Nanobody variants against a Spirochaetota methyltransferase DNA binding domain

The target was a methylated-DNA-[protein]-cysteine S-methyltransferase DNA binding domain-containing protein from unclassified Spirochaetota: MKEQVMTIRWILSQIPYSRVCSYGGVAALAGVPLGARTVARLLHSCSKVDRLPWWRVIRSDGHIALPKGGGFEEQAARLAEEGIRVDSHGMVNLAEYAWYGPVPVQPGSSGQWPEA

The starting binder was a 121-residue nanobody: QVQLVESGGGLVQPGGSLRLSCAASGRTLSKILINWVRQPPGKGLEWVSGIIWSIDLITYADSVEGRFTIIRDNDKKMVYLQMTSLKTEDTAVYYCAKGSEGGGGPEYDYEGQGTQVTVSS

This is the structural model for those sequences.
């Protein structure tokens, strides 16, 4: 459990400015299968004190998961500050803003992204 | 740092209206999330409404939606809570508060004494 938590925290710290990742995406990148709830619990308990970019984590359908009056507004404000559009329903366009993990440019590859 | 001071409470009959004011002072407001919260007699704090200044995003608790409206005045650095169709259950001390941080429960940073709203016949 301590190793999983440290890995999740490291993945969270890697989410780039103006990008988002889903709870399940963070869990998968951390090697924690079915760990979306674990990520959510960690963010709930640690986000203020750890200075983790908790606001960059959203649902896989693009919605902010935090409820109105319980963090939704703060998350929307922080995303907007980074230039991420959040619509009136709390949706973020994943096609524009999703981050799929630390993917360095590999030696010998063209650095190509999947064809859009 | 931003300081928030609320005012405008009073005694009103059911069905009546009041307009609360929240004056913001201090540094830049571009990142400010301002909430209205209230404390009914003998109960804990209850979130009412919030506004994110920079993106004009406004939210309301289900219990007040359609009856309460946030109005902002960027030039005066004021946020108002226009309350209509007031009910006795709206009786509370109202505060304007800075936003909560992180995925916890309601954690509001307020500095004012609050403004009393009393709705009774």
């Amino acid at each position: 459990m301590k190793e999983q938590v440290m890995t999740i925290r490291w993945i969270l710290s890697q989410i780039p400015y103006s990008r988002v990742c889903s709870y399940g995406g963070v869990a998968a990148l951390a090697g924690v299968p079915l760990g979306a709830r674990t990520v959510a619990r960690l963010l709930h308990s640690c986000s203020k004190v750890d200075r983790l970019p908790w606001w960059r984590v959203i649902r896989s359908d693009g919605h902010i998961a935090l409820p109105k009056g319980g963090g939704f507004e703060e998350q929307a404000a922080r995303l907007a500050e980074e230039g991420i559009r959040v619509d009136s329903h709390g949706m973020v366009n994943l096609a524009e803003y999703a981050w799929y993990g630390p993917v360095p440019v590999q030696p010998g590859s063209s650095g190509q992204w999947p064809e859009a | 740092q931003v300081q928030l001071v609320e005012s405008g409470g009073g005694l009103v009959q059911p069905g009546g209206s009041l307009r609360l004011s929240c004056a913001a002072s201090g540094r830049t407001l571009s990142k400010i999330l301002i909430n209205w919260v209230r404390q009914p007699p003998g109960k804990g704090l209850e979130w009412v409404s919030g506004i994110i200044w920079s993106i004009d995003l406004i939210t309301y608790a289900d219990s007040v939606e359609g009856r309460f409206t946030i109005i902002r005045d960027n030039d005066k650095k004021m946020v108002y809570l226009q309350m209509t169709s007031l009910k006795t259950e709206d009786t509370a001390v109202y505060y304007c508060a800075k936003g909560s941080e992180g995925g916890g429960g309601p954690e509001y940073d307020y500095e004012g004494q609050g403004t009393q709203v009393t709705v009774s016949s």

The starting site centred on the target's loop at K68 and G69 and the acidic helix from F72 to E81. Binder residues K31, L33, W47, I52, I55, L57 and T59 lay along this stretch, while binder D62, E101 and E107 formed salt bridges with target K68, R78 and K48, respectively.

All structures and binding effects here were predicted by computation, not measured. Numbering is sequential along each chain and follows no antibody scheme. Every replacement was made in the binder, on the best design so far, called the parent.

Trial 1. L33->R + E101->L was predicted to be unfavorable for binding. In the parent, L33 in CDR1 rested against target E73 and E74, and E101 in CDR3 paired with target R78. Leucine cannot keep that salt bridge, but the variant could not be placed reliably, and neither replacement could be blamed alone.

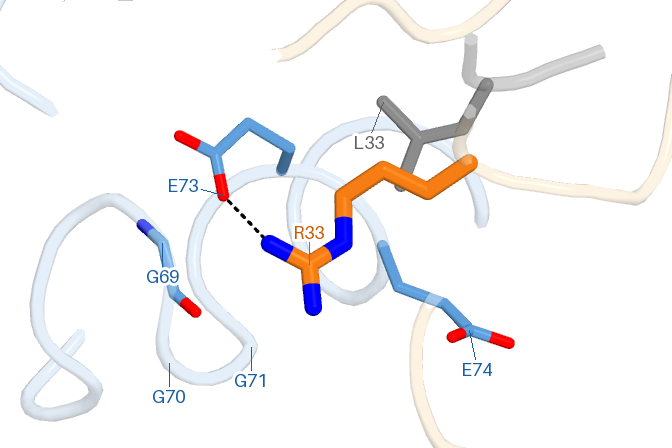
L33->R is shown near target E73 and E74, with the old side chain in gray, the new one in orange and target residues in blue. Here and below, any dashes link polar atoms that lie close in one sampled model; a bond that most other predictions lack is treated as absent in the text.

Trial 2. With L33->Y + G103->N, modelled binding dropped. Tyrosine added bulk where leucine had met target E73 and E74, and asparagine replaced a CDR3 glycine that only grazed target S47. No dependable complex emerged to show which change mattered.

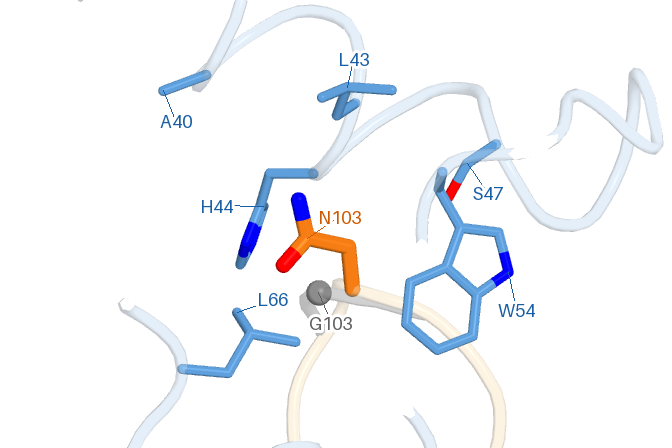
G103->N is shown with target L43, H44, S47 and W54.

Trial 3. For the E101->D variant, binding probably persisted unchanged. The salt bridge to target R78 gave way to a backbone hydrogen bond with the same residue, and binder Y108 lost its hydrogen bond to the backbone of target G69. Neither original contact therefore seemed essential. The parent was kept.

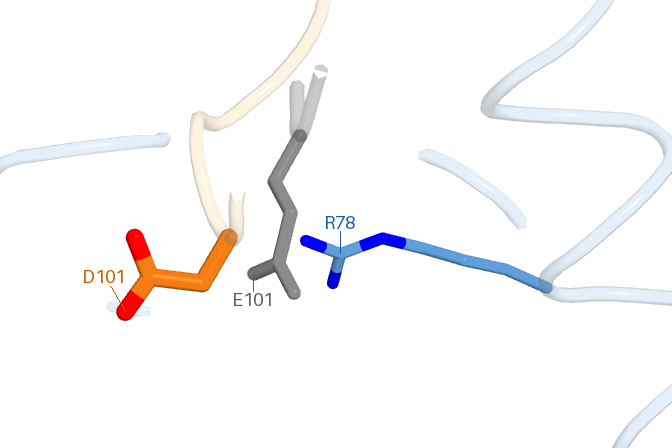
E101->D is shown beside target R78, with the old binder laid onto the new pose.

Trial 4. Versus the parent, the T59->I variant was probably the weaker binder. T59, just past CDR2, had packed against target K68, F72 and E73 and hydrogen-bonded to E73. Isoleucine is larger and lacks the hydroxyl, so it plausibly left that carboxylate short of a partner, although the variant's placement was uncertain.

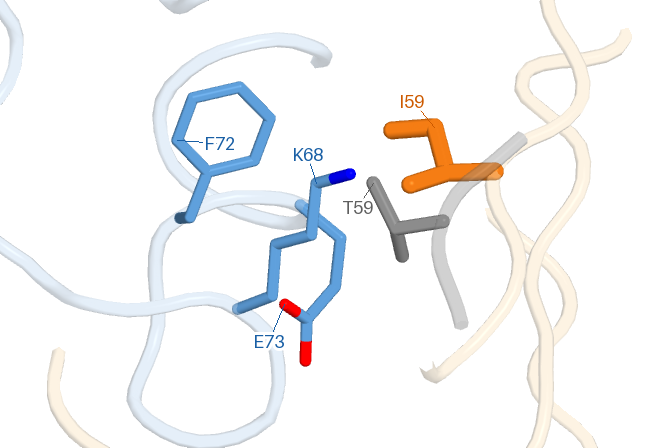
T59->I is shown with target K68, F72 and E73.

Trial 5. As far as predicted binding went, I52->W + S100->D was detrimental. I52 in CDR2 had fitted against target E73, A76 and A77, while S100 skimmed target E74. Tryptophan may have crowded the helix, or aspartate may have repelled E74; there was no reliable structure to decide between them.

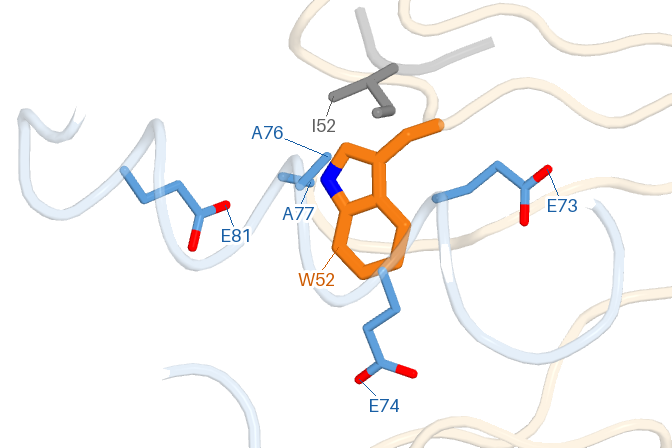
I52->W is shown with target E73, A76 and A77.

Trial 6. E101->D + Y108->W was computed to be unfavorable. Since E101->D alone had been neutral, the cost likely came from the tryptophan or from the combination. Y108 had hydrogen-bonded to the backbone of target G69, but trial 3 had shed that bond harmlessly, so the contacts did not explain the decline.

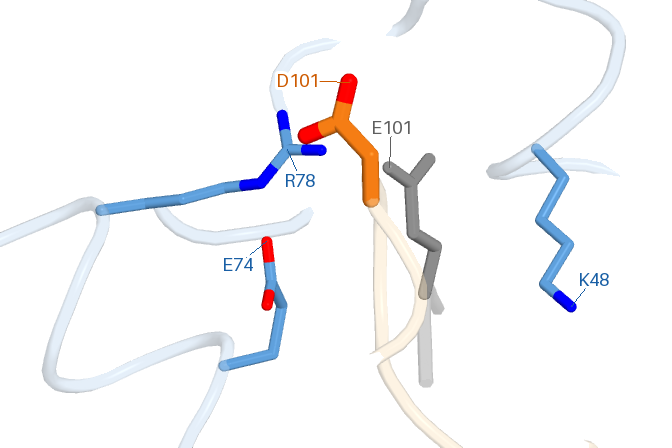
E101->D is shown near target K48, E74 and R78, with the variant laid onto the parent's pose.

Trial 7. L33->K + I55->W was tried, and binding fell in the model. L33 had touched target E73 and E74, and I55 had covered target A80. Lysine might seem suited to the glutamates, but it gives up leucine's branched shape, and tryptophan needs more room than isoleucine. Without a settled pose, either remained a possible cause.

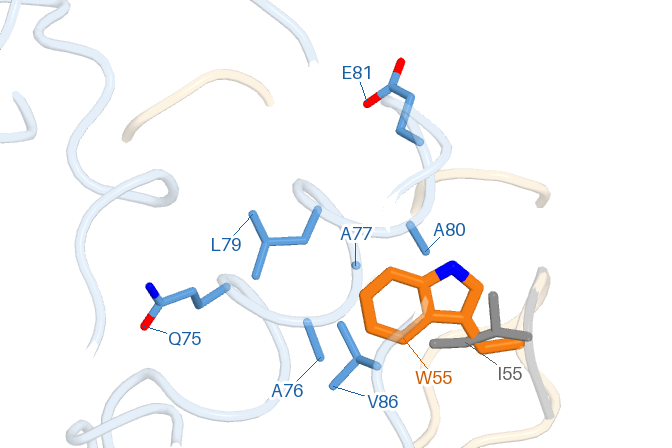
I55->W is shown near target A76, A77 and A80, with the variant laid onto the parent's pose.

Trial 8. For the T59->N variant, binding probably stayed about the same. Asparagine lost the packing against target K68 and F72 but still touched and hydrogen-bonded to E73. Set beside trial 4, this suggested that the polar bond mattered more than the extra packing. The parent retained T59.

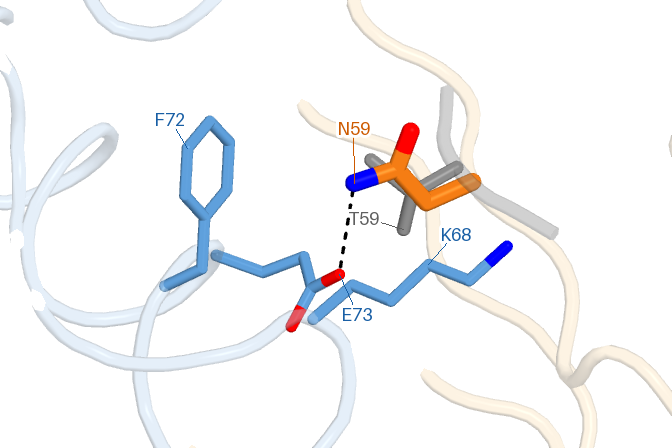
T59->N is shown with target K68, F72 and E73.

Trial 9. Compared with the parent, L57->Q probably gave a weaker binder. L57 in CDR2 had lain against target F72 and S88, and the variant found no convincing position. This single replacement suggested that the F72 ring was better served by a nonpolar neighbor than by an amide.

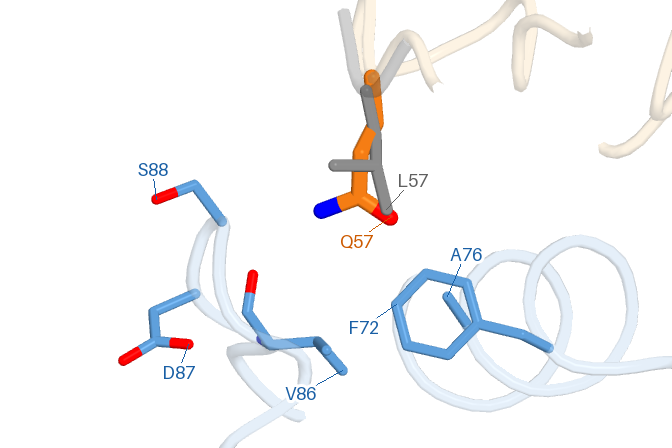
L57->Q is shown near target F72 and S88, with the variant laid onto the parent's pose.

Trial 10. For binding the target, G103->H + Y108->H was predicted to be detrimental. One histidine replaced the glycine that brushed target S47, and the other replaced the tyrosine bonded to target G69. The new contacts could not be established, leaving the two effects unseparated.

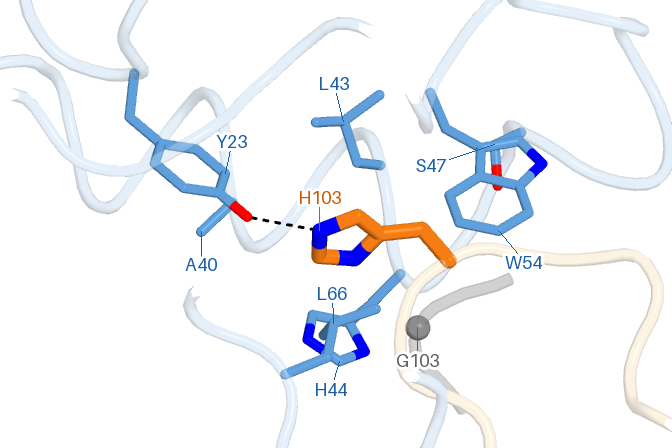
G103->H is shown with target Y23, H44, S47 and W54.

Trial 11. I55->Y + T59->N came out unfavorable in the prediction, with no trustworthy pose. Asparagine had been tolerated beside target E73 in trial 8, which pointed to the tyrosine or to the pairing. An aromatic ring may have fitted less well than isoleucine over target A80.

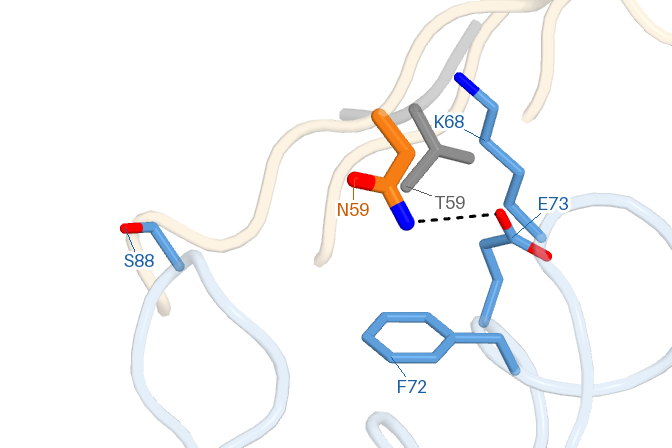
T59->N is shown with target K68, F72, E73 and S88.

Trial 12. With L57->N + G99->M, computed binding declined. Asparagine put an amide where leucine had met target F72 and S88, echoing trial 9. Methionine also added bulk at a CDR3 position close to target E74, and the uncertain complex left both explanations open.

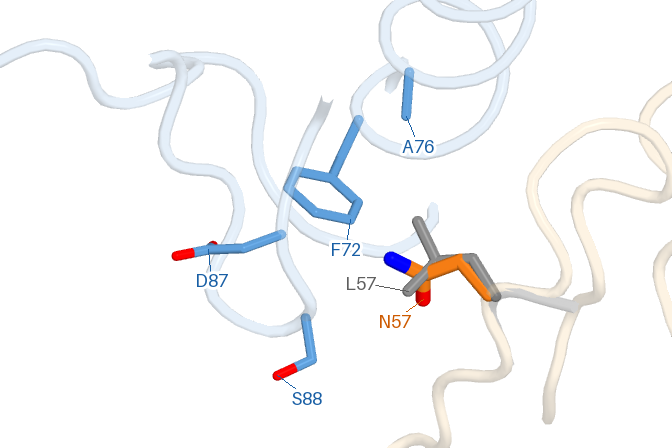
L57->N is shown near target F72 and S88, with the variant laid onto the parent's pose.

Trial 13. For the T59->V + G103->K variant, binding probably deteriorated. Valine resembles threonine in shape, but its side chain cannot hydrogen-bond to target E73, a reading consistent with trials 4 and 8. The lysine near target S47 could also have contributed, and no firm pose was available.

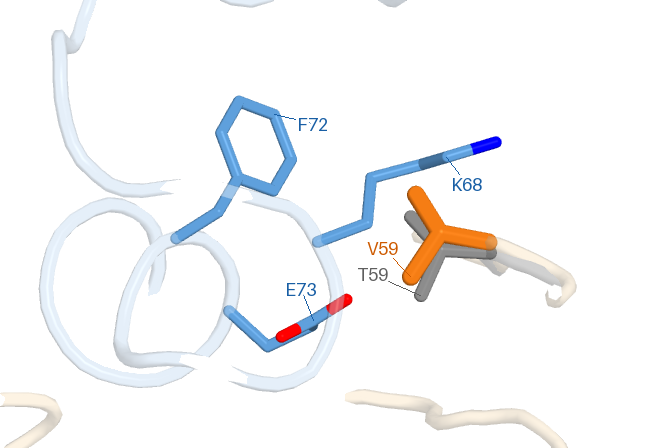
T59->V is shown near target K68, F72 and E73, with the variant laid onto the parent's pose.

Trial 14. Versus the parent, the E101->G + G103->Y variant was probably the stronger binder. Where glycine had hardly reached target S47, Y103 packed among target Y23, L43, H44, W54 and L66 and hydrogen-bonded to Y23. G101 gave up the salt bridge to target R78 and only grazed E74, while binder L33 and I52 lost their contacts with target E74 and A76, respectively. Filling this largely aromatic and nonpolar pocket plausibly outweighed those losses, though glycine's flexibility may also have helped. This variant became the parent.

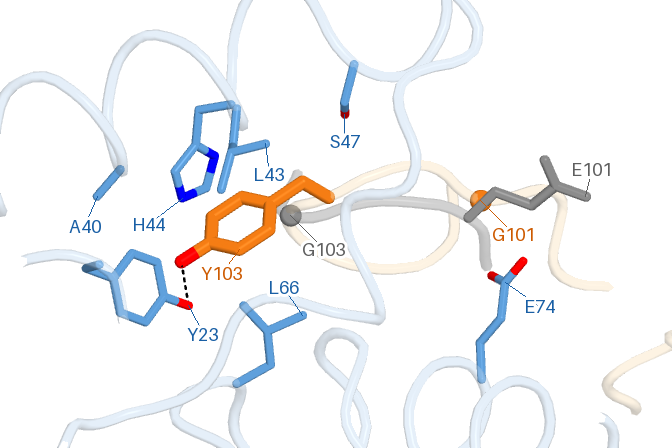
E101->G + G103->Y is shown with target Y23, L43, H44, L66 and E74.

Trial 15. In terms of modelled binding, Y103->M was detrimental. Methionine still touched target L43, H44, W54 and L66 but lost both the packing and the hydrogen bond with Y23. A contact gained between binder L57 and target S88 did not compensate. The tyrosine's ring, its hydroxyl or both appeared to matter, and Y103 stayed.

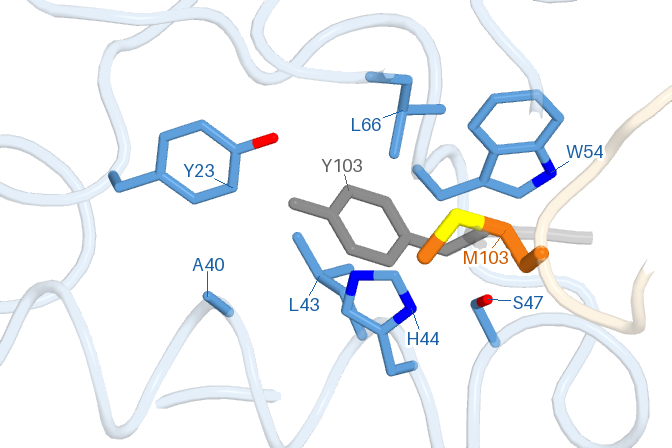
Y103->M is shown with target Y23, L43, H44, W54 and L66.

Trial 16. S30->K + L33->H had essentially no predicted effect. Binder position 30 made no lasting contact as either residue. H33 kept the packing against target E73 and added packing and a hydrogen bond with E74, a gain perhaps offset by the cost of stripping water from polar groups. Neither replacement was carried forward.

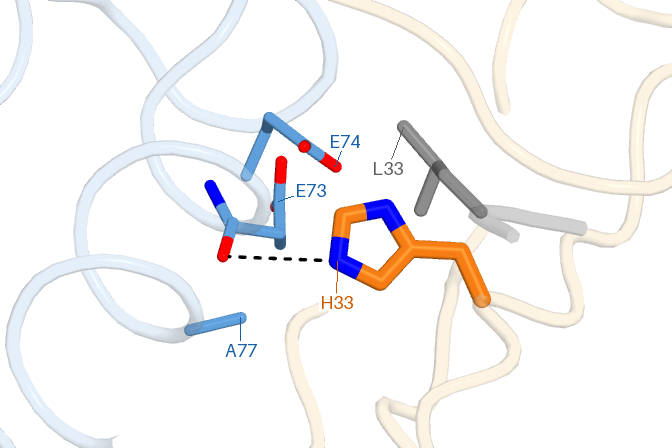
L33->H is shown with target E73, E74 and A77.

Trial 17. P106->R was tried, and binding rose in the model. The CDR3 proline had only skirted target G69 and G70, whereas arginine formed salt bridges with target D50 and E74. The binder shifted, Y103 reached target V49, and the backbone of binder G104 hydrogen-bonded to those of target L43 and H44. A long cationic side chain suited these acids, and removing proline may also have freed the loop. This variant became the parent.

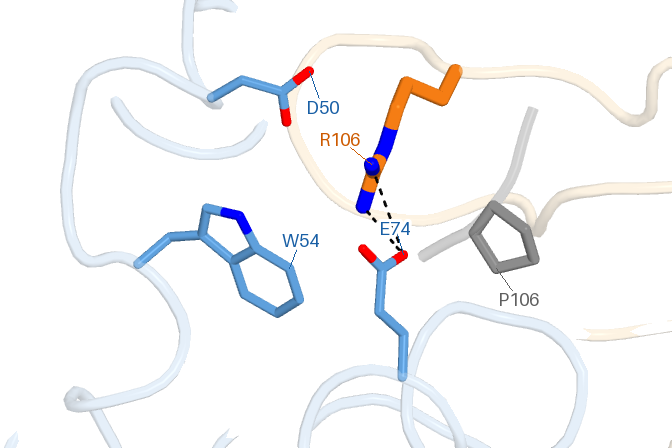
P106->R is shown near target D50, W54 and E74, with the old binder laid onto the new pose.

Trial 18. For the I52->W + Y103->L variant, binding probably deteriorated sharply. In the target pocket, L103 kept only H44 and W54, losing Y23, L43, V49 and L66. W52 traded target E73 for E74 while staying against A77. The pose moved, breaking the binder's G104 backbone bonds and the bridge from R106 to target D50, although binder K31 and L57 gained contacts with target E81 and A76, respectively. Trials 5 and 15 made both replacements suspect, and the parent was kept.

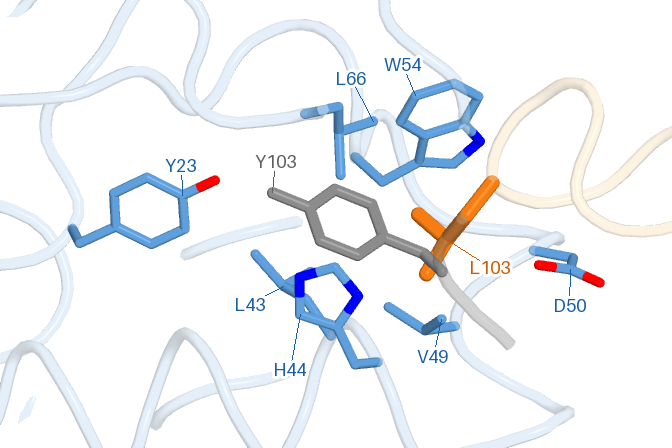
Y103->L is shown with target Y23, L43, H44, W54 and L66.

Trial 19. Against the parent, K31->I + G101->V probably gave the stronger binder. K31 had lightly touched target E81, and G101 the target's G69 to G71 loop, yet neither new side chain made a stable contact. Instead the pose shifted, bringing binder I32, L33 and W47 against target A77, E74 and E73, respectively. Binder I55 left target A77, L57 left E73, and Y103 left V49. The benefit may have been indirect, through loop shape, and could not be assigned to either replacement. Both were kept.

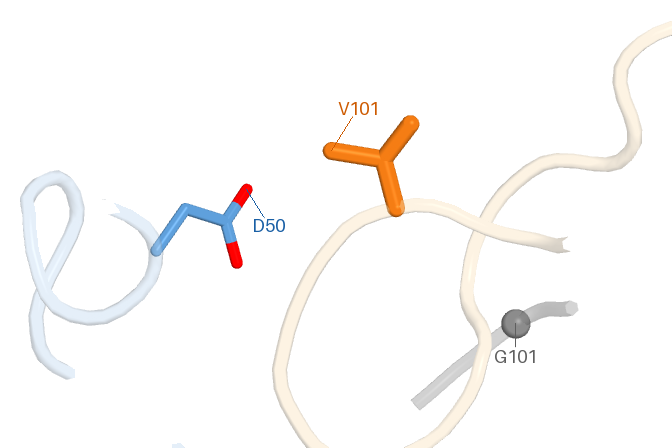
G101->V is shown with target D50, with the old binder laid onto the new pose.

The best design overall was the trial 19 variant: QVQLVESGGGLVQPGGSLRLSCAASGRTLSIILINWVRQPPGKGLEWVSGIIWSIDLITYADSVEGRFTIIRDNDKKMVYLQMTSLKTEDTAVYYCAKGSVGYGGREYDYEGQGTQVTVSS

It differed from the start by K31->I + E101->V + G103->Y + P106->R and was predicted to bind far better, with moderate confidence in the modelled interface.

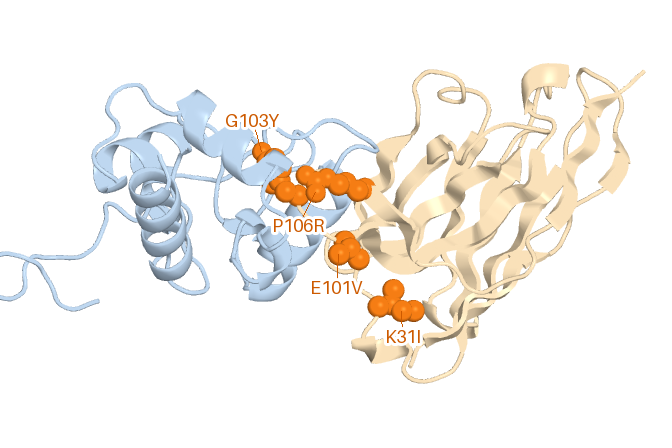
The whole final complex is shown with the target in pale blue, the binder in pale orange and the side chains that differ from the start as orange spheres.

The predictions favored a binder that engaged both the acidic helix and the neighboring pocket. In the pocket, lined by target Y23, L43, H44, W54 and L66, they preferred tyrosine at binder position 103, hydrogen-bonded to Y23. Along the helix, they favored aliphatic side chains at binder positions 32, 33, 52 and 57, with histidine tolerated at 33, and a small hydrogen-bond donor at 59 for target E73. Binder W47, Y60, D62 and E65 held target K68 through packing, a backbone hydrogen bond and salt bridges, though none was varied. Arginine was preferred to proline at binder position 106, but its salt bridges were not evident in the final model, and position 101 needed no acid.

The predictions argued against a nonpolar residue at binder position 59, an amide at 57 and giving up the tyrosine at 103. Large aromatics at 52 and 55 also fared poorly, although they were only tested alongside other replacements.